A tyrosine on one of the target's helices sits amid the binding site, with a phenylalanine and leucines nearby and charged residues around them. The target is a VapC family toxin of a type II toxin-antitoxin system from the DPANN group, and the binder is a 63-residue minibinder. Nothing here was measured: the structures are computed, and every outcome is inferred from them.

Target sequence: MSVNKIVIDTDIFIDYLRGWPNAKSFFEKIESTHIFFSAVTEAEILSGKECSKPERIKGAFEILSRGTKIPVDNRIAKFSGYLRRTYDVEVVSDAIIAATALVMKAKLITRNLKDFKKIKEISVEAPY

Starting binder: QDDRKLDPGSPLARRIRILRLMLKLDRKAEGEEPTPEEKELIARAERLATPDDVEAAKRIMAN

Computed backbone of the complex, before any changes:
């Protein structure tokens, strides 16, 4: 049973870095949970406005260090492409994140239920 | 979209079956057991899968 494994979508990390209390509380609540995130999530965080200053880059790596980074390997790439085509996933990074959850047998944690709930092969939950 | 409501001959239905066959192949290659939910989805795909569907999934996973 893989109910203890979760993949965290980019938006949850961004909420945390913005200082939103609900995101802080969520990460405190799951301190003992084995968490994963896609390498594409790191790319999205580092390329965003949240990392425009040195202190924010440090904060990004500090929160990311709490999870296991999953590379976009051949397994995930294949599932990403096929999930995207099958369910018409508009953004390729979303397809990669979904494929990461699928491969890891993990629940996907995201605020974007509308885009992910259509993918029948994964479990999706909003944290707040 | 519930796949059980799709025309089995439609391109979308075929793609869903291939995706689930890919999932079965992946779990086997990794020595992992599918979850109960995955087993149900795979079984539904297998009941309708053609040899072409199976070969397509195998080809994708082999590369």
């Amino acid at each position: 049973m893989s109910v203890n494994k979760i993949v965290i979508d980019t938006d949850i990390f961004i909420d945390y870095l913005r200082g939103w209390p609900n995101a802080k509380s969520f990460f405190e609540k799951i301190e003992s949970t084995h968490i994963f995130f896609s390498a594409v999530t790191e790319a999205e965080i580092l390329s965003g406005k949240e990392c425009s200053k040195p202190e924010r880059i440090k904060g990004a790596f500090e929160i990311l260090s709490r999870g296991t980074k999953i590379p976009v390997d051949n397994r995930i790439a294949k599932f990403s492409g096929y999930l995207r085509r099958t369910y018409d996933v508009e953004v390729v990074s979303d397809a990669i994140i979904a494929a990461t959850a699928l491969v890891m047998k993990a629940k996907l944690i995201t605020r974007n239920l509308k885009d992910f709930k259509k993918i029948k092969e994964i479990s999706v939950e909003a944290p707040y | 979209q519930d796949d059980r409501k799709l025309d089995p001959g439609s391109p979308l239905a075929r793609r869903i079956r291939i995706l689930r066959l890919m999932l079965k192949l992946d779990r086997k290659a990794e020595g992992e057991e599918p979850t109960p939910e995955e087993k149900e989805l795979i079984a539904r795909a297998e009941r309708l899968a053609t040899p072409d569907d199976v070969e397509a999934a195998k080809r994708i996973m082999a590369n």

The tyrosine is Y82. Residues numbered above 63 always belong to the target, and lower numbers to the binder unless stated otherwise. Each mutant is compared with the reference, the best design so far.

What happens with M22D, in the binder's first helix, and I60T, in its third?

Prediction: The effect is strongly negative. In the reference, M22 lies against F79 and Y82, and I60 against Y82. The mutant cannot be placed reliably on the target. Both mutations put smaller, polar groups beside aromatic rings, so either could be responsible.

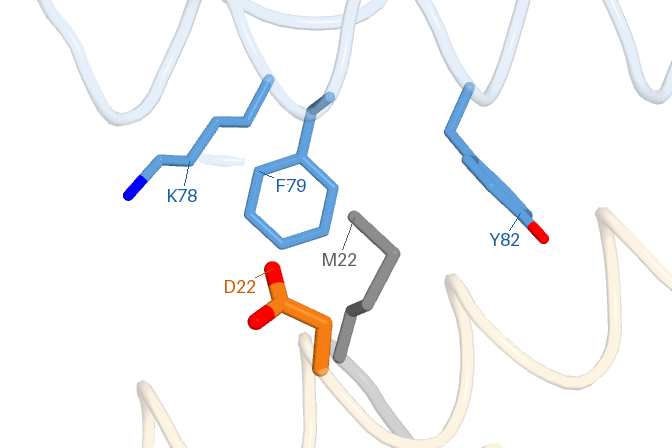
M22D near target K78, F79 and Y82, overlaid on the earlier pose, with the old side chain gray, the new one orange and target residues blue. In every panel, a dashed line is a polar contact in that particular model; only those that persist from model to model count as bonds in the text.

How does R15F, in the first helix, fare?

Prediction: It has a large negative effect. R15 rests against R85 and T86. Phenylalanine removes the positive charge beside R85, yet no dependable complex emerges. This polar edge may prefer a flexible, polar side chain to a rigid ring.

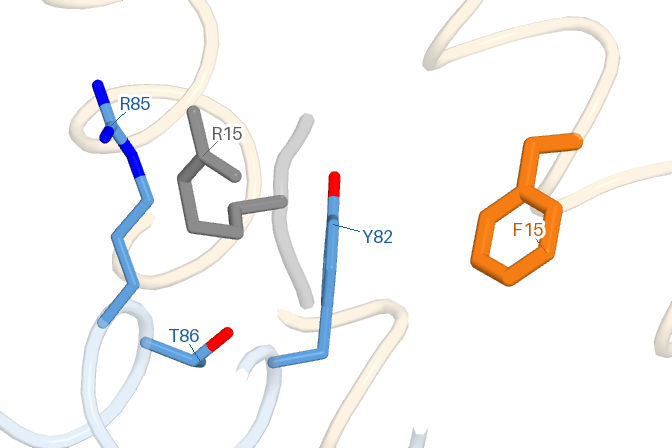
R15F overlaid on the earlier pose, with target Y82, R85 and T86.

What follows from E30L, in the first helix, and E32R, in the loop after it?

Prediction: The pair's effect is sharply negative. L30 still touches R75 but cannot form the salt bridge E30 made. E32 only grazed R75, V103 and K105, whereas R32 sits near the like charge of the target's K5. Making the binder more positive beside these basic residues is a plausible cost.

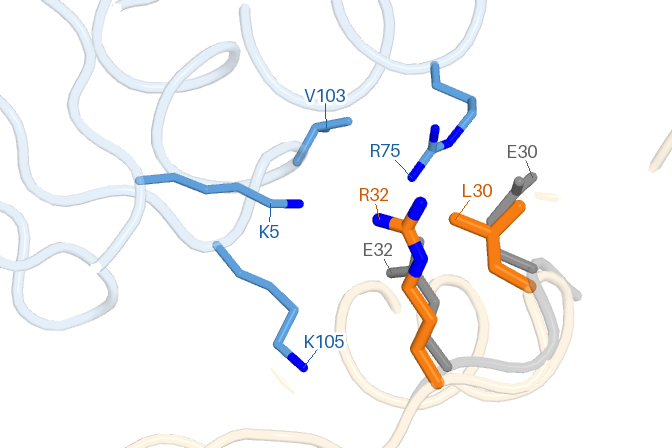
E30L and E32R with target K5, R75, V103 and K105.

What about Q1W, at the N-terminus, with I60H?

Prediction: The effect is positive, and this mutant becomes the reference. Q1 hardly reached K120, but W1 lies against Y87, K118 and K120 and hydrogen-bonds to K120 through its backbone. H60 stays on Y82 while losing a backbone hydrogen bond to K78. Elsewhere, I16 meets Y87, T35 meets K105, and the E30 salt bridge disappears. The broad tryptophan ring is an appealing explanation, though neither mutation is tested alone.

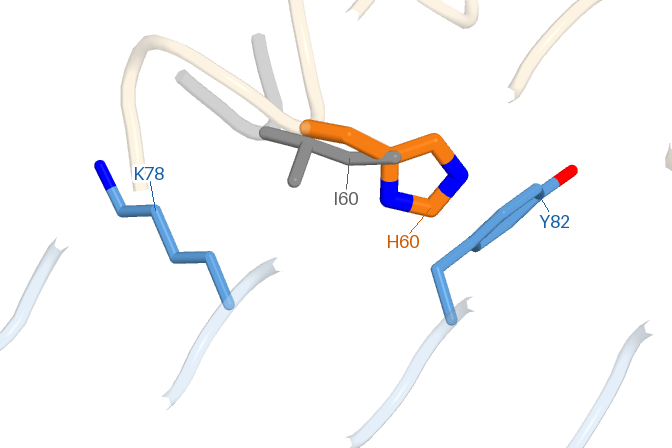
I60H with target K78 and Y82.

How does the first helix take M22R with R27M?

Prediction: The effect is about neutral, so the reference stays. R22 keeps contact with Y82 but leaves F79. M27 gives up a hydrogen bond to the L102 backbone, but also removes a positive charge near R75 and K105. R15 gains hydrogen bonds to the target's backbone, while E33 and M61 lose theirs to K105 and K78. These changes may cancel out.

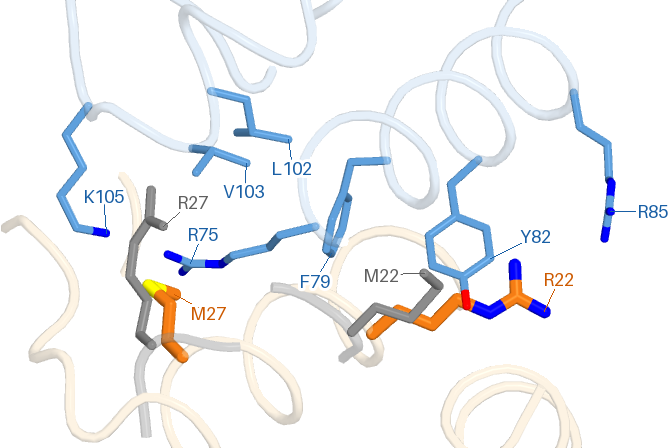
M22R and R27M with target R75, F79, Y82, L102 and K105.

And M22R by itself?

Prediction: The effect is heavily negative. With methionine gone from F79 and Y82, the binder's position becomes uncertain. The rings probably favor an uncharged neighbor, although R22 is tolerated alongside R27M, perhaps because that pair adds no net charge.

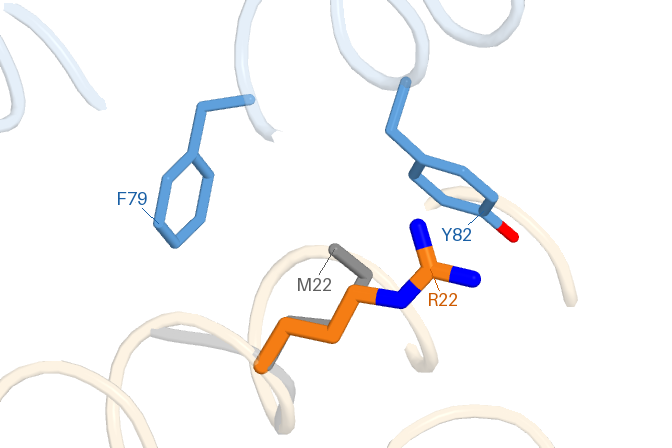
M22R overlaid on the earlier pose, with target F79 and Y82.

What do I18V and R20Q do in the same helix?

Prediction: Their combined effect is negative. V18 still touches Y82, with a shorter side chain. Q20 replaces the salt bridge from R20 to E121 with a hydrogen bond. Reduced nonpolar surface or the lost charge pair could each account for the decline.

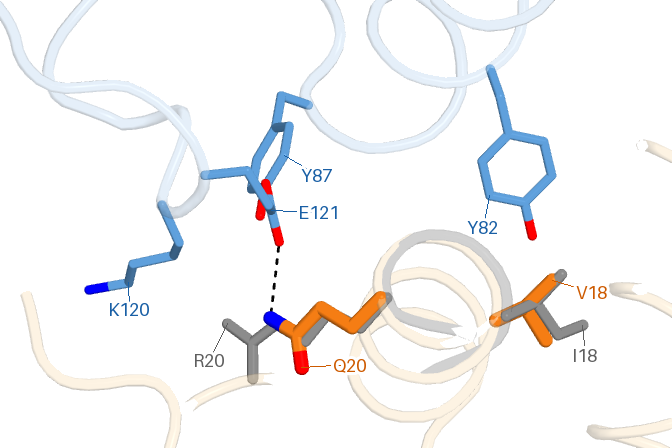
I18V and R20Q with target Y82, Y87, K120 and E121.

How does R15Q combine with E32K?

Prediction: A large negative effect results. Q15 keeps the T86 contact and hydrogen-bonds to R85. In the current reference, E32 forms salt bridges with R75 and K105, whereas K32 only brushes K105. E30 regains its bridge to R75, but the charge reversal at 32 may outweigh that. The share due to R15Q is unknown.

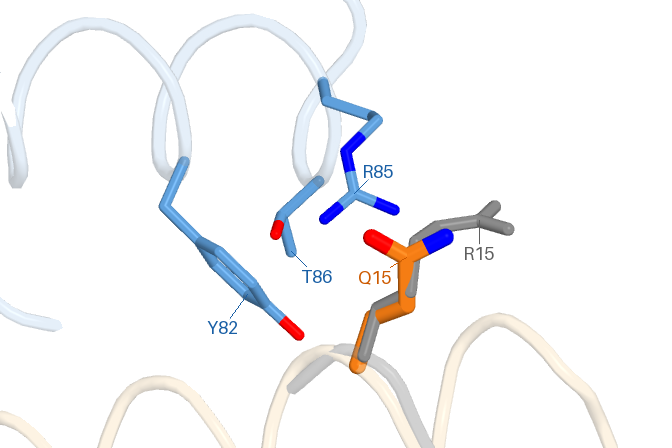
R15Q with target Y82, R85 and T86.

What comes of R15K with D26N, both in the first helix?

Prediction: The effect is essentially nil, and neither mutation is kept. K15 still rests on T86, and N26 on R75 and F79. R75 loses its salt bridges with D26 and E32 but gains one with E30, which may compensate. Lysine seems to preserve enough of arginine's length and charge at 15.

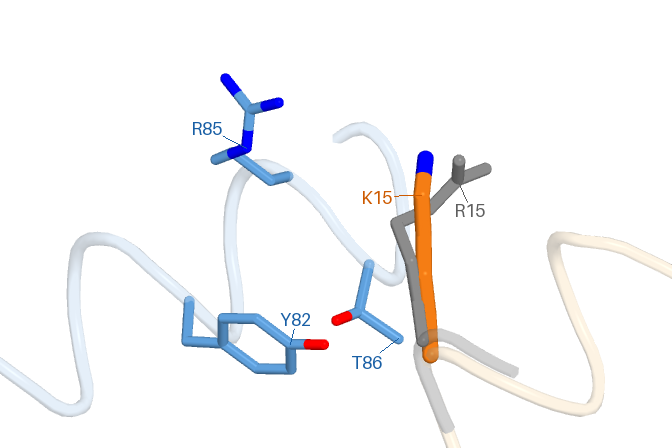
R15K with target Y82, R85 and T86.

What does R27K do?

Prediction: Its effect is strongly negative. K27 remains beside the like charge of K105 but lacks arginine's hydrogen bond to the L102 backbone, and I16 loses touch with Y87. Perhaps a positive charge here is affordable only with that bond. Methionine, tolerated alongside M22R, has neither the bond nor the charge.

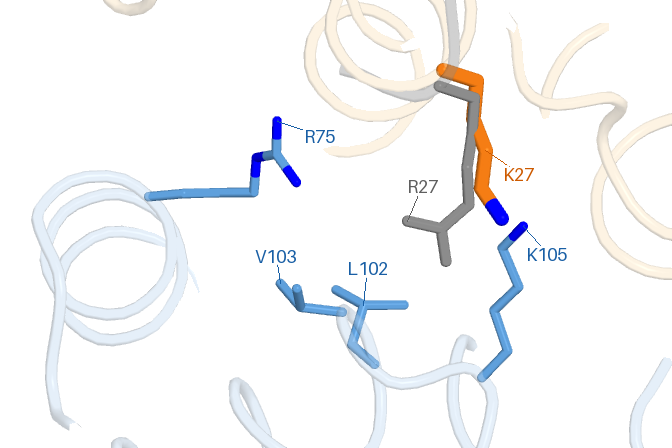
R27K with target R75, L102, V103 and K105.

How does L19E, in the first helix, fare with E32D?

Prediction: The effect is negative by a wide margin. L19 nestles among F79, Y82, L83 and E121, while E32 pairs with R75 and K105. The mutant yields no trustworthy placement. An acid in a largely nonpolar pocket, next to another acid, is the likelier problem, though the shorter D32 may contribute.

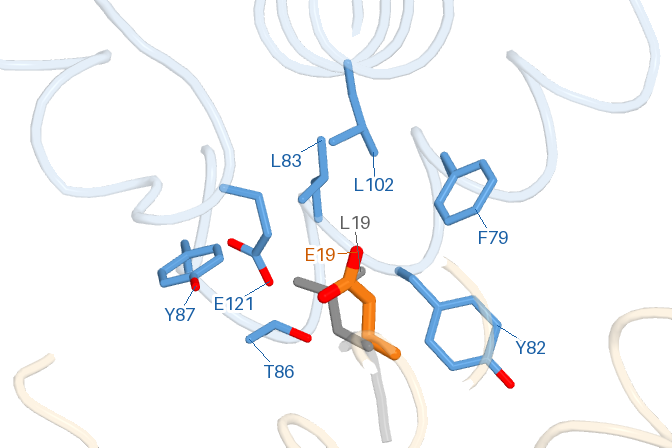
L19E with target F79, Y82, L83 and E121.

What happens with I18D?

Prediction: This mutation has a large negative effect. I18 lies against Y82, and with aspartate there the model finds no convincing way to dock the binder. A short, charged side chain is probably a poor cover for the tyrosine ring.

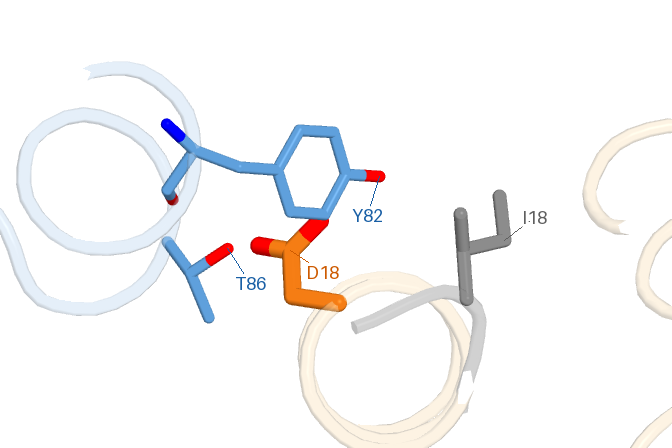
I18D overlaid on the earlier pose, with target Y82 and T86.

What about L23I, in the first helix?

Prediction: The effect is positive, and I23 joins the reference. L23 rested on L102, while I23 also reaches F79 and E121. Backbone-mediated hydrogen bonds appear from W1 to K118 and from R15 to Y82. The two side chains are the same size, so isoleucine's branching probably fits this spot better.

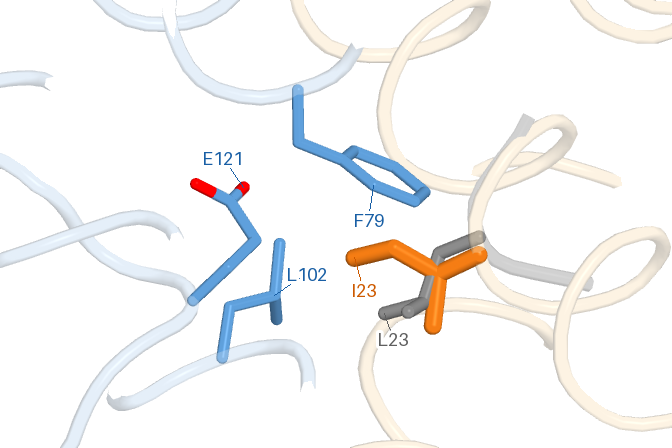
L23I with target F79, L102 and E121.

How does E30F combine with N63Q, at the C-terminus?

Prediction: Together they have a positive effect, and both are carried forward. F30 lies against R75, as E30 did, and Q63 is as marginal to K78 as N63 was. W1 loses its hydrogen bond to K118. An aromatic ring can pair favorably with arginine, but the contacts do not clearly explain the gain or assign it to either mutation.

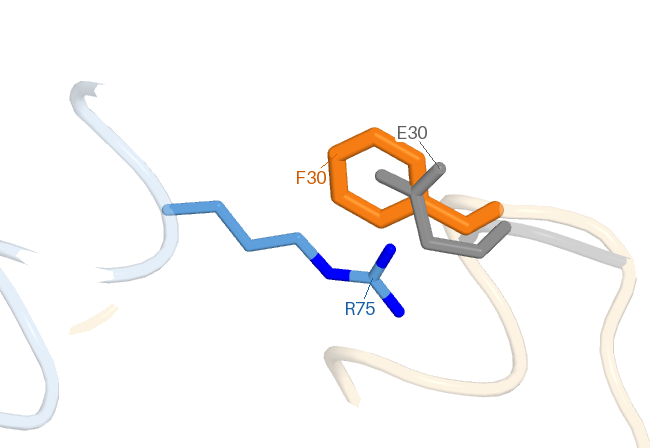
E30F with target R75.

What does I23V do?

Prediction: The effect is negative. V23 keeps F79 and L102 but no longer reaches E121. Elsewhere, D3 slips off K120 and E32 fits less closely against K105. Since both leucine and valine miss E121, this position seems to need isoleucine's branching and length together.

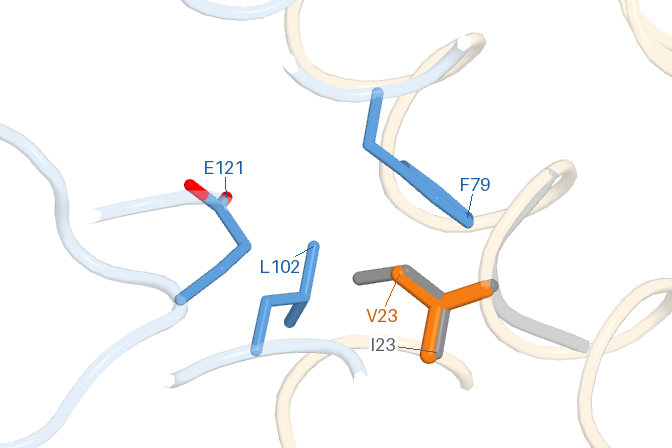
I23V with target F79, L102 and E121.

What follows from I18F with Q63L?

Prediction: They have a strongly negative effect. The reference has I18 on Y82 and Q63 just grazing K78, while the mutant has no reliable bound position. Phenylalanine may be too bulky at 18, although Q63L cannot be ruled out.

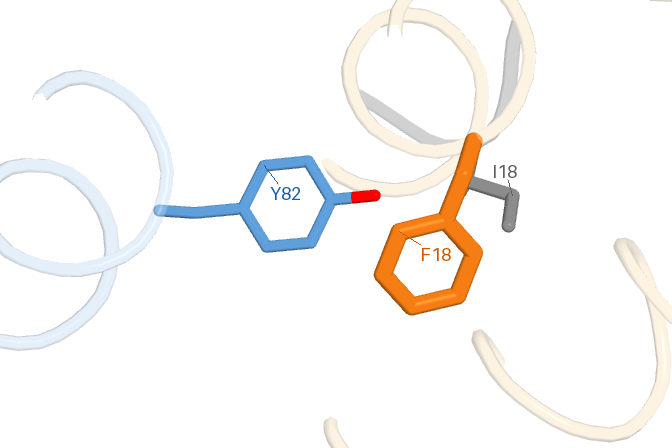
I18F overlaid on the earlier pose, with target Y82.

How does D3E, in the N-terminal loop, fare?

Prediction: The effect is roughly neutral, so D3 stays. E3 largely lets go of K120, which D3 rested against. W1 regains its hydrogen bond to K118, and R15 loses its bond to Y82. This peripheral position appears to accept either acid.

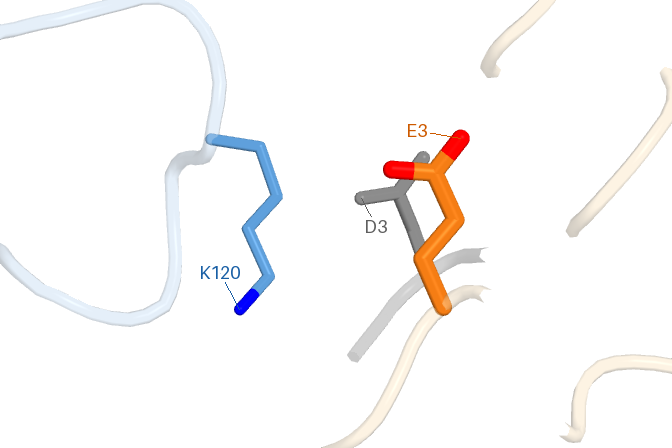
D3E with target K120.

The best design carries Q1W, L23I, E30F, I60H and N63Q. It is predicted to be far better than the start, with a confidently modelled interface.

Final binder: WDDRKLDPGSPLARRIRILRLMIKLDRKAFGEEPTPEEKELIARAERLATPDDVEAAKRHMAQ

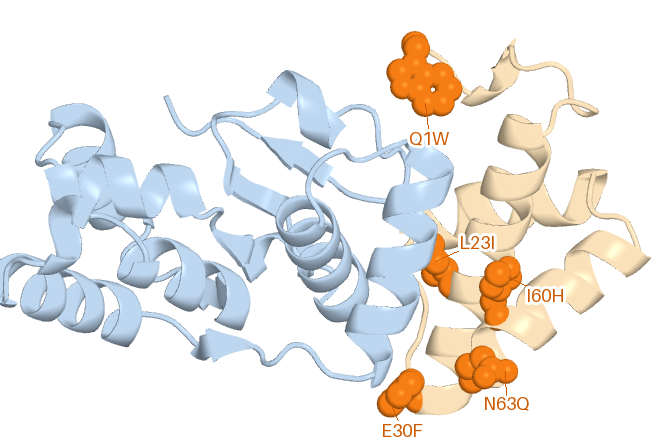
The final complex, with the target pale blue, the binder pale orange and the side chains that differ from the start as orange spheres.

The predictions favor a binder whose first helix covers the target's F79, Y82, L83 and L102 with medium-sized nonpolar side chains: I18, L19, M22 and I23. Isoleucine at 23 outperforms both leucine and valine. Around this core, they favor a long, positive residue at 15 beside T86, arginine at 20 paired with E121, and arginine over lysine at 27, where it bonds to the L102 backbone. Acids at 26 and 32 complement R75, with E32 also reaching K105, though D26 appears replaceable. Rings suit the edges, with W1 by Y87 and K120, F30 on R75 and H60 on Y82, but each is supported only as part of a pair.

The predictions generally disfavor charges in the nonpolar core, a smaller side chain at 23, and phenylalanine at 15. On the weaker evidence of paired mutations, they also argue against resizing I18 or putting a positive charge at 32.